# Nanobody design against an iron-containing redox enzyme family protein

The starting design is a 126-residue nanobody that sits with its CDR3 along a mostly helical patch of the target and its CDR1 and CDR2 against two glutamates. The target is an iron-containing redox enzyme family protein from a Planctomycetota bacterium, possibly a single domain of it. However plausible they look, all structures and binding effects here are computed, not measured.

Target sequence: MGVTASQIYNRSELTNADTILNQHFLKTLEDEARRHEVFDHPFLIRLSKGVFSEKGVRFAFIQFSKHVRIFTSCLSHLIGMAPDIRDRVVLFDNLNEELGGGQLSHSHYMLYLRMMGSMGISNEEIERTPMLTSMELLNDGLRQAVQRSFTSGLSWLGIGGELTIPNNFPYLAQGLRRTFAQLDMGFFEHHGEVDQGHSDDSNLLLAMQIKEHADRTLIRSEVLKSLFLRAAVWKEIDENAARM

Starting nanobody: QVQLVESGGGLVQAGGSLRLSCAASGRIFSIYTMGWFRQAQGKEREFVATIRSKDGSTYYTNSVKGRFTISRDDATNTVYLQMNSLKPEDTAIYYCAAGMFPPTIRRLDPDLAWYWGQGTQVTVSS

A model of the two together, with the target as the first chain:
């Protein structure tokens, strides 16, 4: 039902030689990104194996909520930075899904909060728990990237962010299932098998932004910064959760 | 409530074929990666094949590649494992499973499965 980037751009634009070469660069960058530790981070593997106490798992998911809650705001800002109406249409489809198609209770953050409630974690507990330093840096970095430029923001949200979700979410979900007897898993079930199509859309939109070699260097740098900070978050969560 | 129901196991001569079926609830079928694991007597449960619900992509363990085919039928919420050129080494209890699995991991950890069938015995005689 959603509109993809390949559907909204003209065939002549999609088959342009520079666009094809830029997509090849981005596919190569995706392959590099997938080798980053963040995709199967040791914390996620340990979580899925049941290593942490209930307190440690609660802490981890409180910390993760701090990133989940800013996603739609960052995506909204990115849409405002989009240089072309077609880019806005494609990204709005993603945002609309994240916001539950206009049904608040189906928004991804509300599904997350409902899941947290089923773990016995109140919104008040989430609010009073301070962010870890790495989480603050990741969130600030993402906010700055979406304000800096469309290209930078899309690099962080796409290859530098959403590309990791299909690898990360199975570990997160299993860690919860091992720890709590009764859970509202609607957040994870809504995500189910995460669609790779959003990453493909991000890549095509990025390919349209590449005009010079310097743009490729910038995109790679932004992706790697985002992945580095995401790995730092998992590492700091691991260190803190292990002491609980 | 019963989530996954296997059928189609049995006794077959080496070189023969069997088709395993796994019926799932519509919700499980549409949400999760489905697949097959097997456990030979005295061995650990091992991954055989998976098929993703979203795009239908498939993955196989090396020892069955080219001989086994996993497929899905959306009309009946059923996953199949077509097993051809069967060998005595394929003798095992075959389990249907469903779960969230990372797409980049080739060796699927049984611990990531959320739902299991009861298993069906496949015996391959020489």
């Amino acid at each position: 039902m959603g509109v993809t980037a390949s559907q909204i751009y003209n065939r002549s634009e999609l088959t342009n030689a520079d666009t094809i070469l830029n997509q090849h660069f981005l596919k190569t960058l995706e392959d590099e990104a997938r080798r980053h530790e963040v995709f199967d981070h040791p914390f996620l593997i340990r979580l899925s194996k049941g290593v942490f106490s209930e307190k440690g798992v609660r802490f981890a998911f409180i910390q993760f909520s701090k990133h989940v809650r800013i996603f739609t705001s960052c995506l909204s800002h990115l849409i405002g930075m989009a240089p072309d109406i077609r880019d806005r249409v494609v990204l709005f489809d993603n945002l609309n899904e994240e916001l539950g198609g206009g049904q608040l209770s189906h928004s991804h953050y509300m599904l997350y909060l409902r899941m947290m409630g089923s773990m016995g974690i109140s919104n008040e507990e989430i609010e009073r728990t301070p962010m870890l330093t790495s989480m603050e840096l990741l969130n600030d970095g993402l906010r700055q990237a979406v304000q800096r430029s469309f290209t930078s923001g899309l690099s962080w949200l796409g290859i530098g962010g959403e590309l990791t979700i299909p690898n990360n979410f199975p570990y997160l979900a299993q860690g919860l299932r091992r720890t709590f007897a009764q859970l509202d898993m609607g957040f994870f079930e809504h995500h189910g098998e995460v669609d790779q199509g959003h990453s493909d859309d991000s890549n095509l939109l990025l390919a349209m932004q590449i005009k010079e070699h310097a743009d490729r260097t910038l995109i790679r740098s932004e992706v790697l910064k985002s992945l580095f900070l995401r790995a730092a978050v998992w590492k700091e969560i691991d260190e803190n959760a292990a002491r609980m | 409530q019963v989530q996954l129901v296997e059928s189609g196991g049995g006794l077959v001569q080496a070189g023969g074929s069997l088709r395993l079926s796994c019926a799932a609830s519509g919700r499980i079928f549409s949400i999760y990666t489905m697949g097959w694991f097997r456990q030979a007597q005295g061995k650990e449960r091992e991954f055989v094949a998976t098929i993703r619900s979203k795009d239908g992509s498939t993955y196989y363990t090396n020892s069955v590649k080219g001989r086994f085919t996993i497929s899905r039928d959306d009309a009946t919420n059923t996953v199949y494992l077509q097993m051809n050129s069967l060998k005595p080494e394929d003798t095992a209890i075959y389990y249907c499973a469903a779960g969230m699995f990372p797409p980049t991991i080739r060796r699927l950890d049984p611990d990531l499965a959320w739902y299991w069938g009861q298993g069906t015995q496949v015996t391959v005689s020489s």

Numbering is sequential along each chain, with no antibody scheme. In CDR1, the binder's R27, I31 and Y32 meet target E189, while T33 and CDR2 residues R52, S53 and K54 gather around target E193. In CDR3, M100 through T104 cover the target's P166 to Y171 stretch, and I105 touches target D40. The binder's D109 and D111 form salt bridges with target K49, and D111 also with R178. Binder L112 rests on target Q174, and W114 on A173, R177 and M185.

Trial 1. When I to R at position 51 is applied, predicted binding strengthens over the start. In CDR2, I51 only grazes target E193, and R51 makes no lasting contact. Binder K54 settles against target Q196, while T33 loses a hydrogen bond to E193 and R52 its packing there. The contacts do not explain the gain, which may be indirect. This design becomes the current lead.

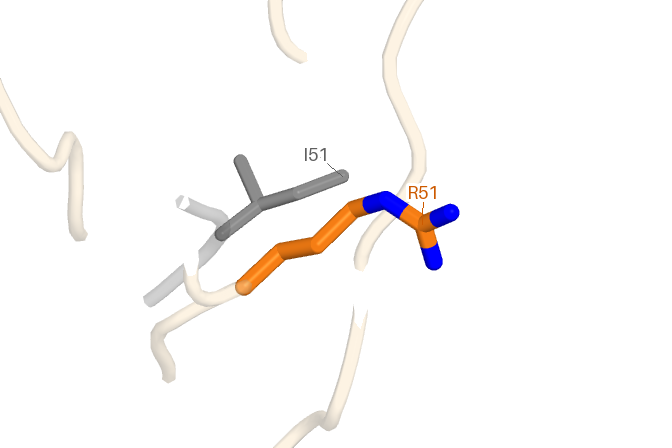
I to R at position 51, with old side chains gray, new ones orange and target residues blue, though none is close enough to draw here. Throughout, dashed lines are the polar contacts of just the one model drawn; a bond that most other predictions lack is treated as absent in the text.

Trial 2. With P to T at position 102 and L to I at position 112, binding drops sharply, per the model. In the current lead, P102 lies against target N167, P170 and Y171, and L112 against Y171 and Q174. The variant cannot be placed reliably on the target. Losing the rigid proline or reshaping the leucine could each spoil this snug CDR3 fit. Neither swap is kept.

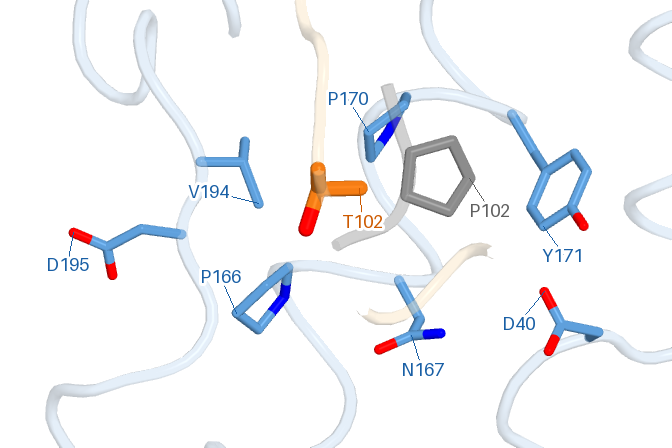
P to T at position 102, with target residues including N167, P170 and Y171.

Trial 3. Once K to E at position 54 and P to N at position 103 are made, the predicted interaction is badly undermined. E54 loses the lysine's contact with target Q196. N103 trades proline's packing on target P166 and N167 for a backbone hydrogen bond to N167, and binder T104 adds another. A looser CDR3, or a negative charge near target E193, may outweigh these bonds. The current lead stays.

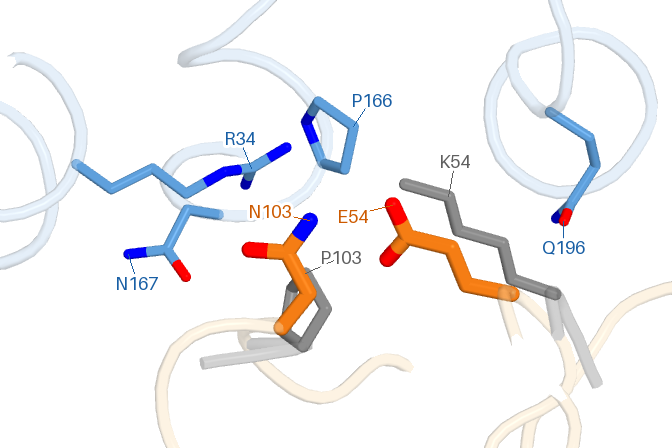
P to N at position 103 and K to E at position 54, with target R34, P166, N167 and Q196.

Trial 4. Carrying D to E at position 111 and L to R at position 112, the binder is expected to bind far worse than the current lead. E111 keeps the bonds to target Q174 and R178 but loses K49, as does binder D109. R112 hydrogen-bonds to target S48 and still touches Y171, but leaves Q174. Binder P102 also slips off target N167. The longer side chains may fit poorly here, and both are dropped.

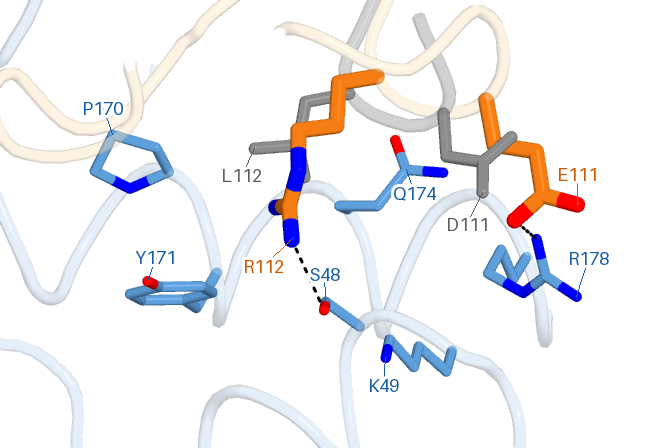
D to E at position 111 and L to R at position 112, with target S48, K49, Y171, Q174 and R178.

Trial 5. Carrying F to Q at position 101, the design is probably a much weaker binder than the current lead. Both side chains merely brush target P166 and P170. Elsewhere, binder R27 and Y32 lose their bonds to target E189, and D109 its bridge to K49. Binder S30, I31 and W114 gain contacts with target E193, G192 and Q174, respectively. The cost seems to come from shifts around the interface, and the swap is not kept.

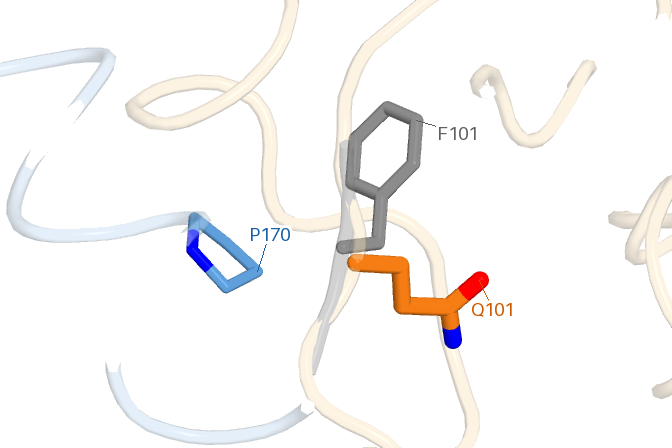
F to Q at position 101, with target P170.

Trial 6. Per the model, binding moves downward after I to E at position 31 and P to T at position 103. I31 packs against target E189, whereas E31 hardly reaches it, perhaps because like charges repel. T103 stays on target P166 and makes a backbone hydrogen bond to N167. Contacts with target E193 increase, but binder K54 leaves Q196 and D111 loses R178. Either swap could be responsible, and the current lead stands.

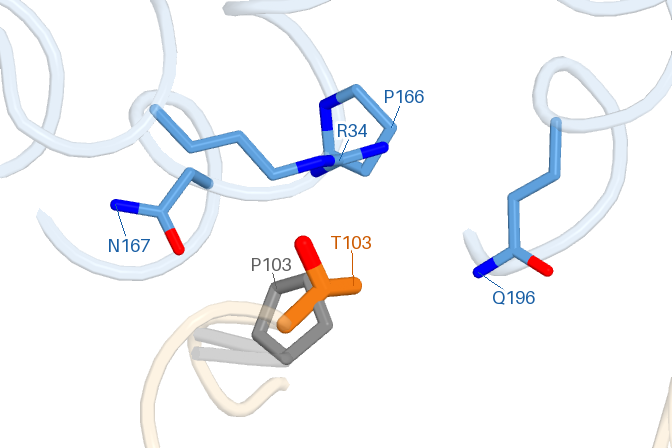
P to T at position 103, with target R34, P166, N167 and Q196.

Trial 7. When K to H at position 54 is applied, binding should persist about unchanged. The histidine only skims target Q196, where lysine packs. The salt bridges from binder D109 to target K49 and from D111 to R178 also disappear, suggesting that none of these contacts is essential. The current lead keeps K54.

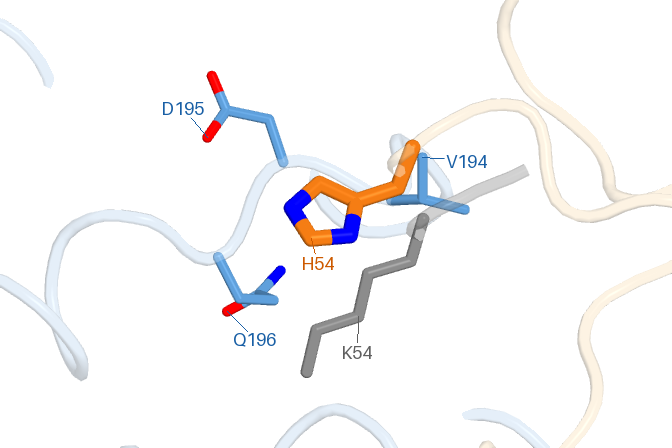
K to H at position 54, with target V194, D195 and Q196.

Trial 8. With I to K at position 31 and P to M at position 103, modelled binding drops. Despite its complementary charge, K31 gives up packing on target E189 and only grazes E193. M103 holds neither P166 nor N167 on the target. Binder K54 gains a backbone hydrogen bond to target E193, but D111 loses its bridge to K49. Lost packing at either swapped position is a plausible cause, and neither swap is kept.

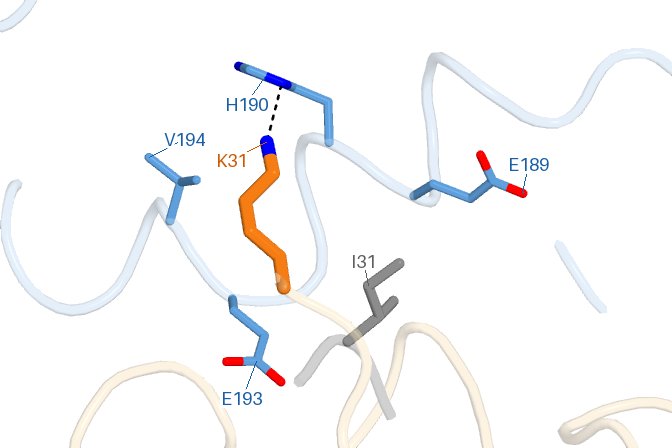
I to K at position 31, with target E189, H190, E193 and V194.

Trial 9. Once I to T at position 105 is made, the predicted interaction is roughly preserved. In the current lead, I105 only brushes target D40 and Y171, so the smaller threonine, which has no stable contact, probably gives up little. The bridge from binder D111 to target R178 again goes without evident cost. I105 stays.

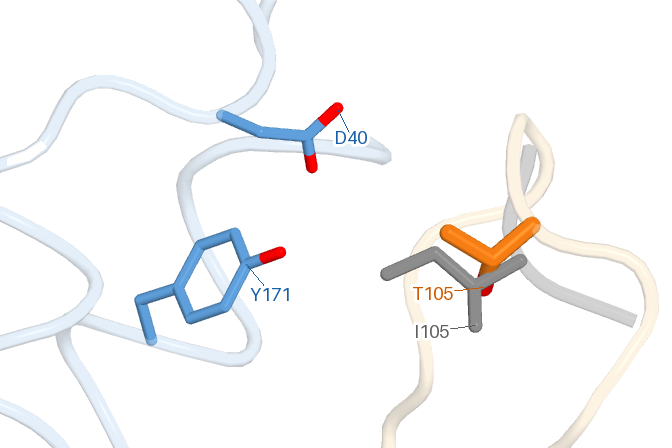
I to T at position 105, with target D40 and Y171.

Trial 10. Carrying S to T at position 30 and I to H at position 105, the binder is predicted to bind better than the current lead. Neither residue at position 30 engages the target consistently. H105 hydrogen-bonds to target D40, while the bridges from binder D109 to target K49 and D111 to R178 are lost. Histidine offers the carboxylate a donor that isoleucine lacks and threonine may be too short to supply, though its effect is not isolated. Both swaps enter the current lead.

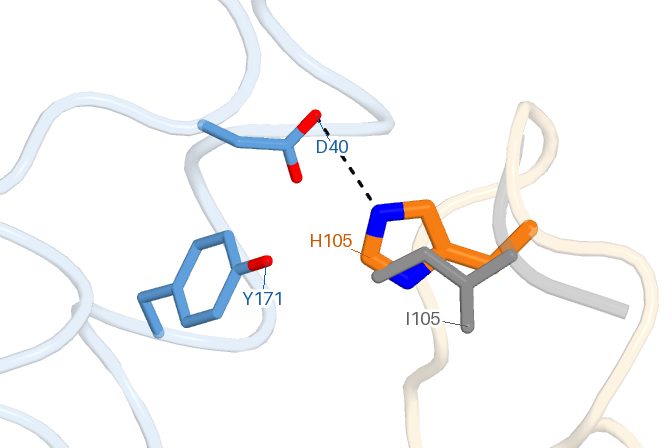
I to H at position 105, with target D40 and Y171.

Trial 11. Carrying L to D at position 112, the design is probably a far weaker binder than the current lead. L112 covers target P170, Y171 and Q174. D112 keeps Q174 and forms salt bridges with target K49 and R178, but leaves both rings. Binder H105 moves from target D40 to Y171, M100 leaves F169 for E189, and T104 loses R34. Charge pairing apparently cannot replace leucine's hydrophobic fit, so L112 stays.

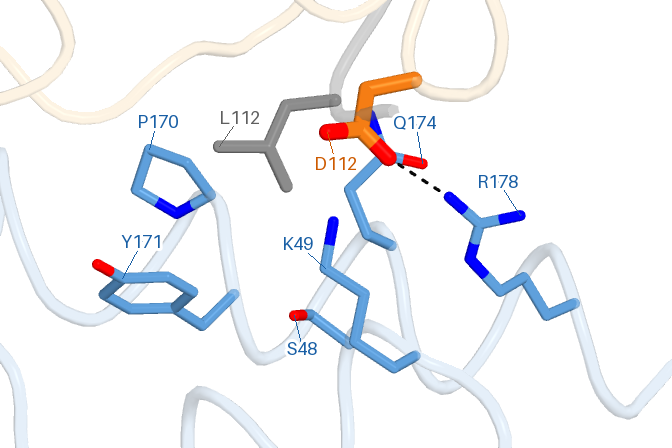
L to D at position 112, with target K49, P170, Y171, Q174 and R178.

Trial 12. Per the model, binding moves steeply downward after P to R at position 102 and D to G at position 111. No dependable bound arrangement emerges. Arginine may be too bulky for proline's seat on target N167, P170 and Y171. Glycine removes the carboxylate that pairs with target K49 and may loosen the backbone bonded to Q174. Their effects cannot be separated, and both are discarded.

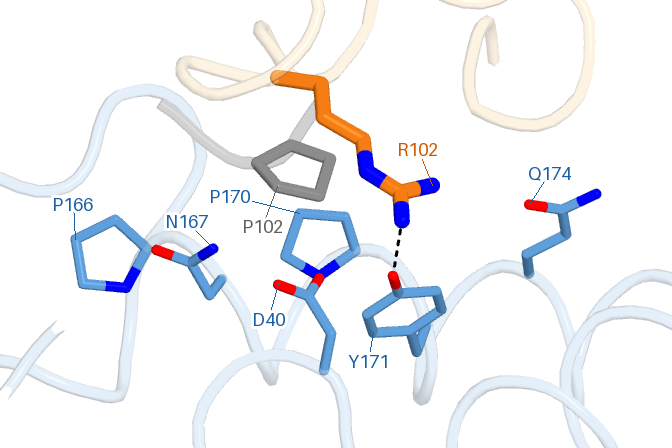
P to R at position 102, with target residues including N167, P170 and Y171.

Trial 13. When Y to F at position 32 is applied, binding should strengthen. Removing the hydroxyl ends this CDR1 residue's hydrogen bond to target E189, and F32 only lightly touches E193. In CDR3, A113 gains a backbone hydrogen bond to target Q174. The binder may settle slightly differently, though the contacts give no direct explanation. F32 joins the current lead.

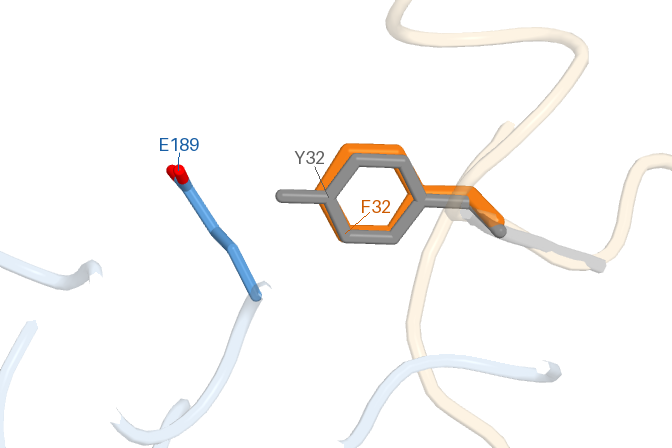
Y to F at position 32, with target E189.

Trial 14. With F to Q at position 101 made on the current lead, binding holds about steady, per the model. Q101 grazes target P170 alone. Binder F29 gains target E189, T30 bonds to E193, I31 shifts from E189 to G192, and M100 leaves F188. Unlike in trial 5, the bridge from binder R27 to target E189 is not lost, and there is no Y32 bond to lose, which may explain the milder result. F101 stays.

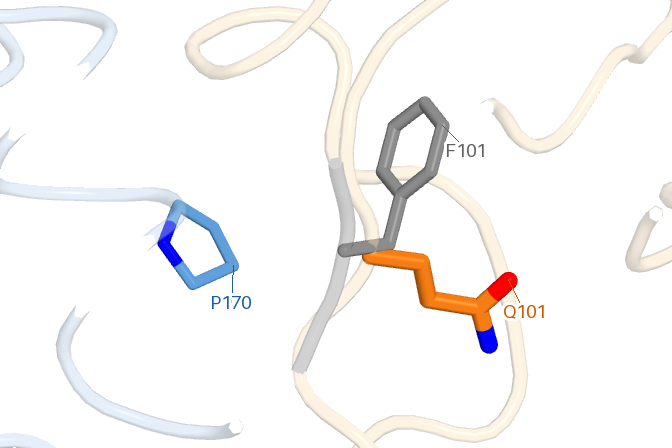
F to Q at position 101, with target P170.

The best design overall comes from trial 13 and carries S to T at position 30, Y to F at position 32, I to R at position 51 and I to H at position 105. Its interface is modelled with confidence, and it is predicted to bind far better than the start.

Final nanobody: QVQLVESGGGLVQAGGSLRLSCAASGRIFTIFTMGWFRQAQGKEREFVATRRSKDGSTYYTNSVKGRFTISRDDATNTVYLQMNSLKPEDTAIYYCAAGMFPPTHRRLDPDLAWYWGQGTQVTVSS

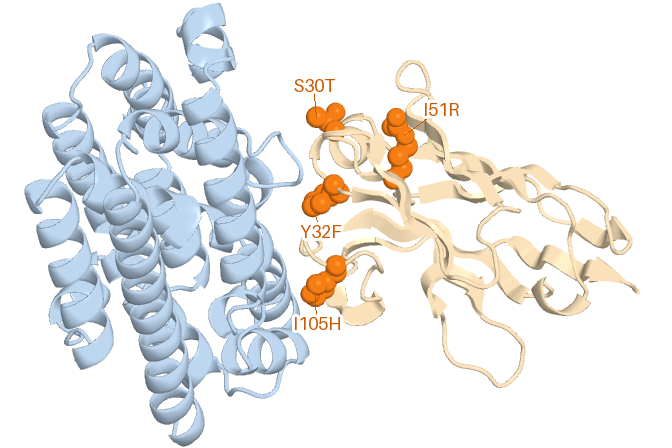
The final complex, with the target pale blue, the binder pale orange and side chains that differ from the start as orange spheres.

The predictions favor a close-fitting, largely nonpolar CDR3 over the target's P166 to Q174 stretch: prolines at 102 and 103 and leucine at 112, flanked by M100 and W114, which are never varied. Every variant replacing either proline or the leucine fares worse, although only leucine is tested alone. Polar support comes from binder T104 at target N167, aspartate at 111 facing target K49, and a donor such as histidine at 105 facing target D40.

Around target E189 and E193, the predictions favor keeping the binder's R27, a hydrophobic residue at 31, and hydroxyls at 33 and 53. They also prefer phenylalanine at 32 and arginine at 51, neither of which contacts the target firmly. Position 54 tolerates histidine, while glutamine at 101 depends on the rest of the design. The main thing to avoid is trading close packing for charge or extra hydrogen bonds, especially at position 112.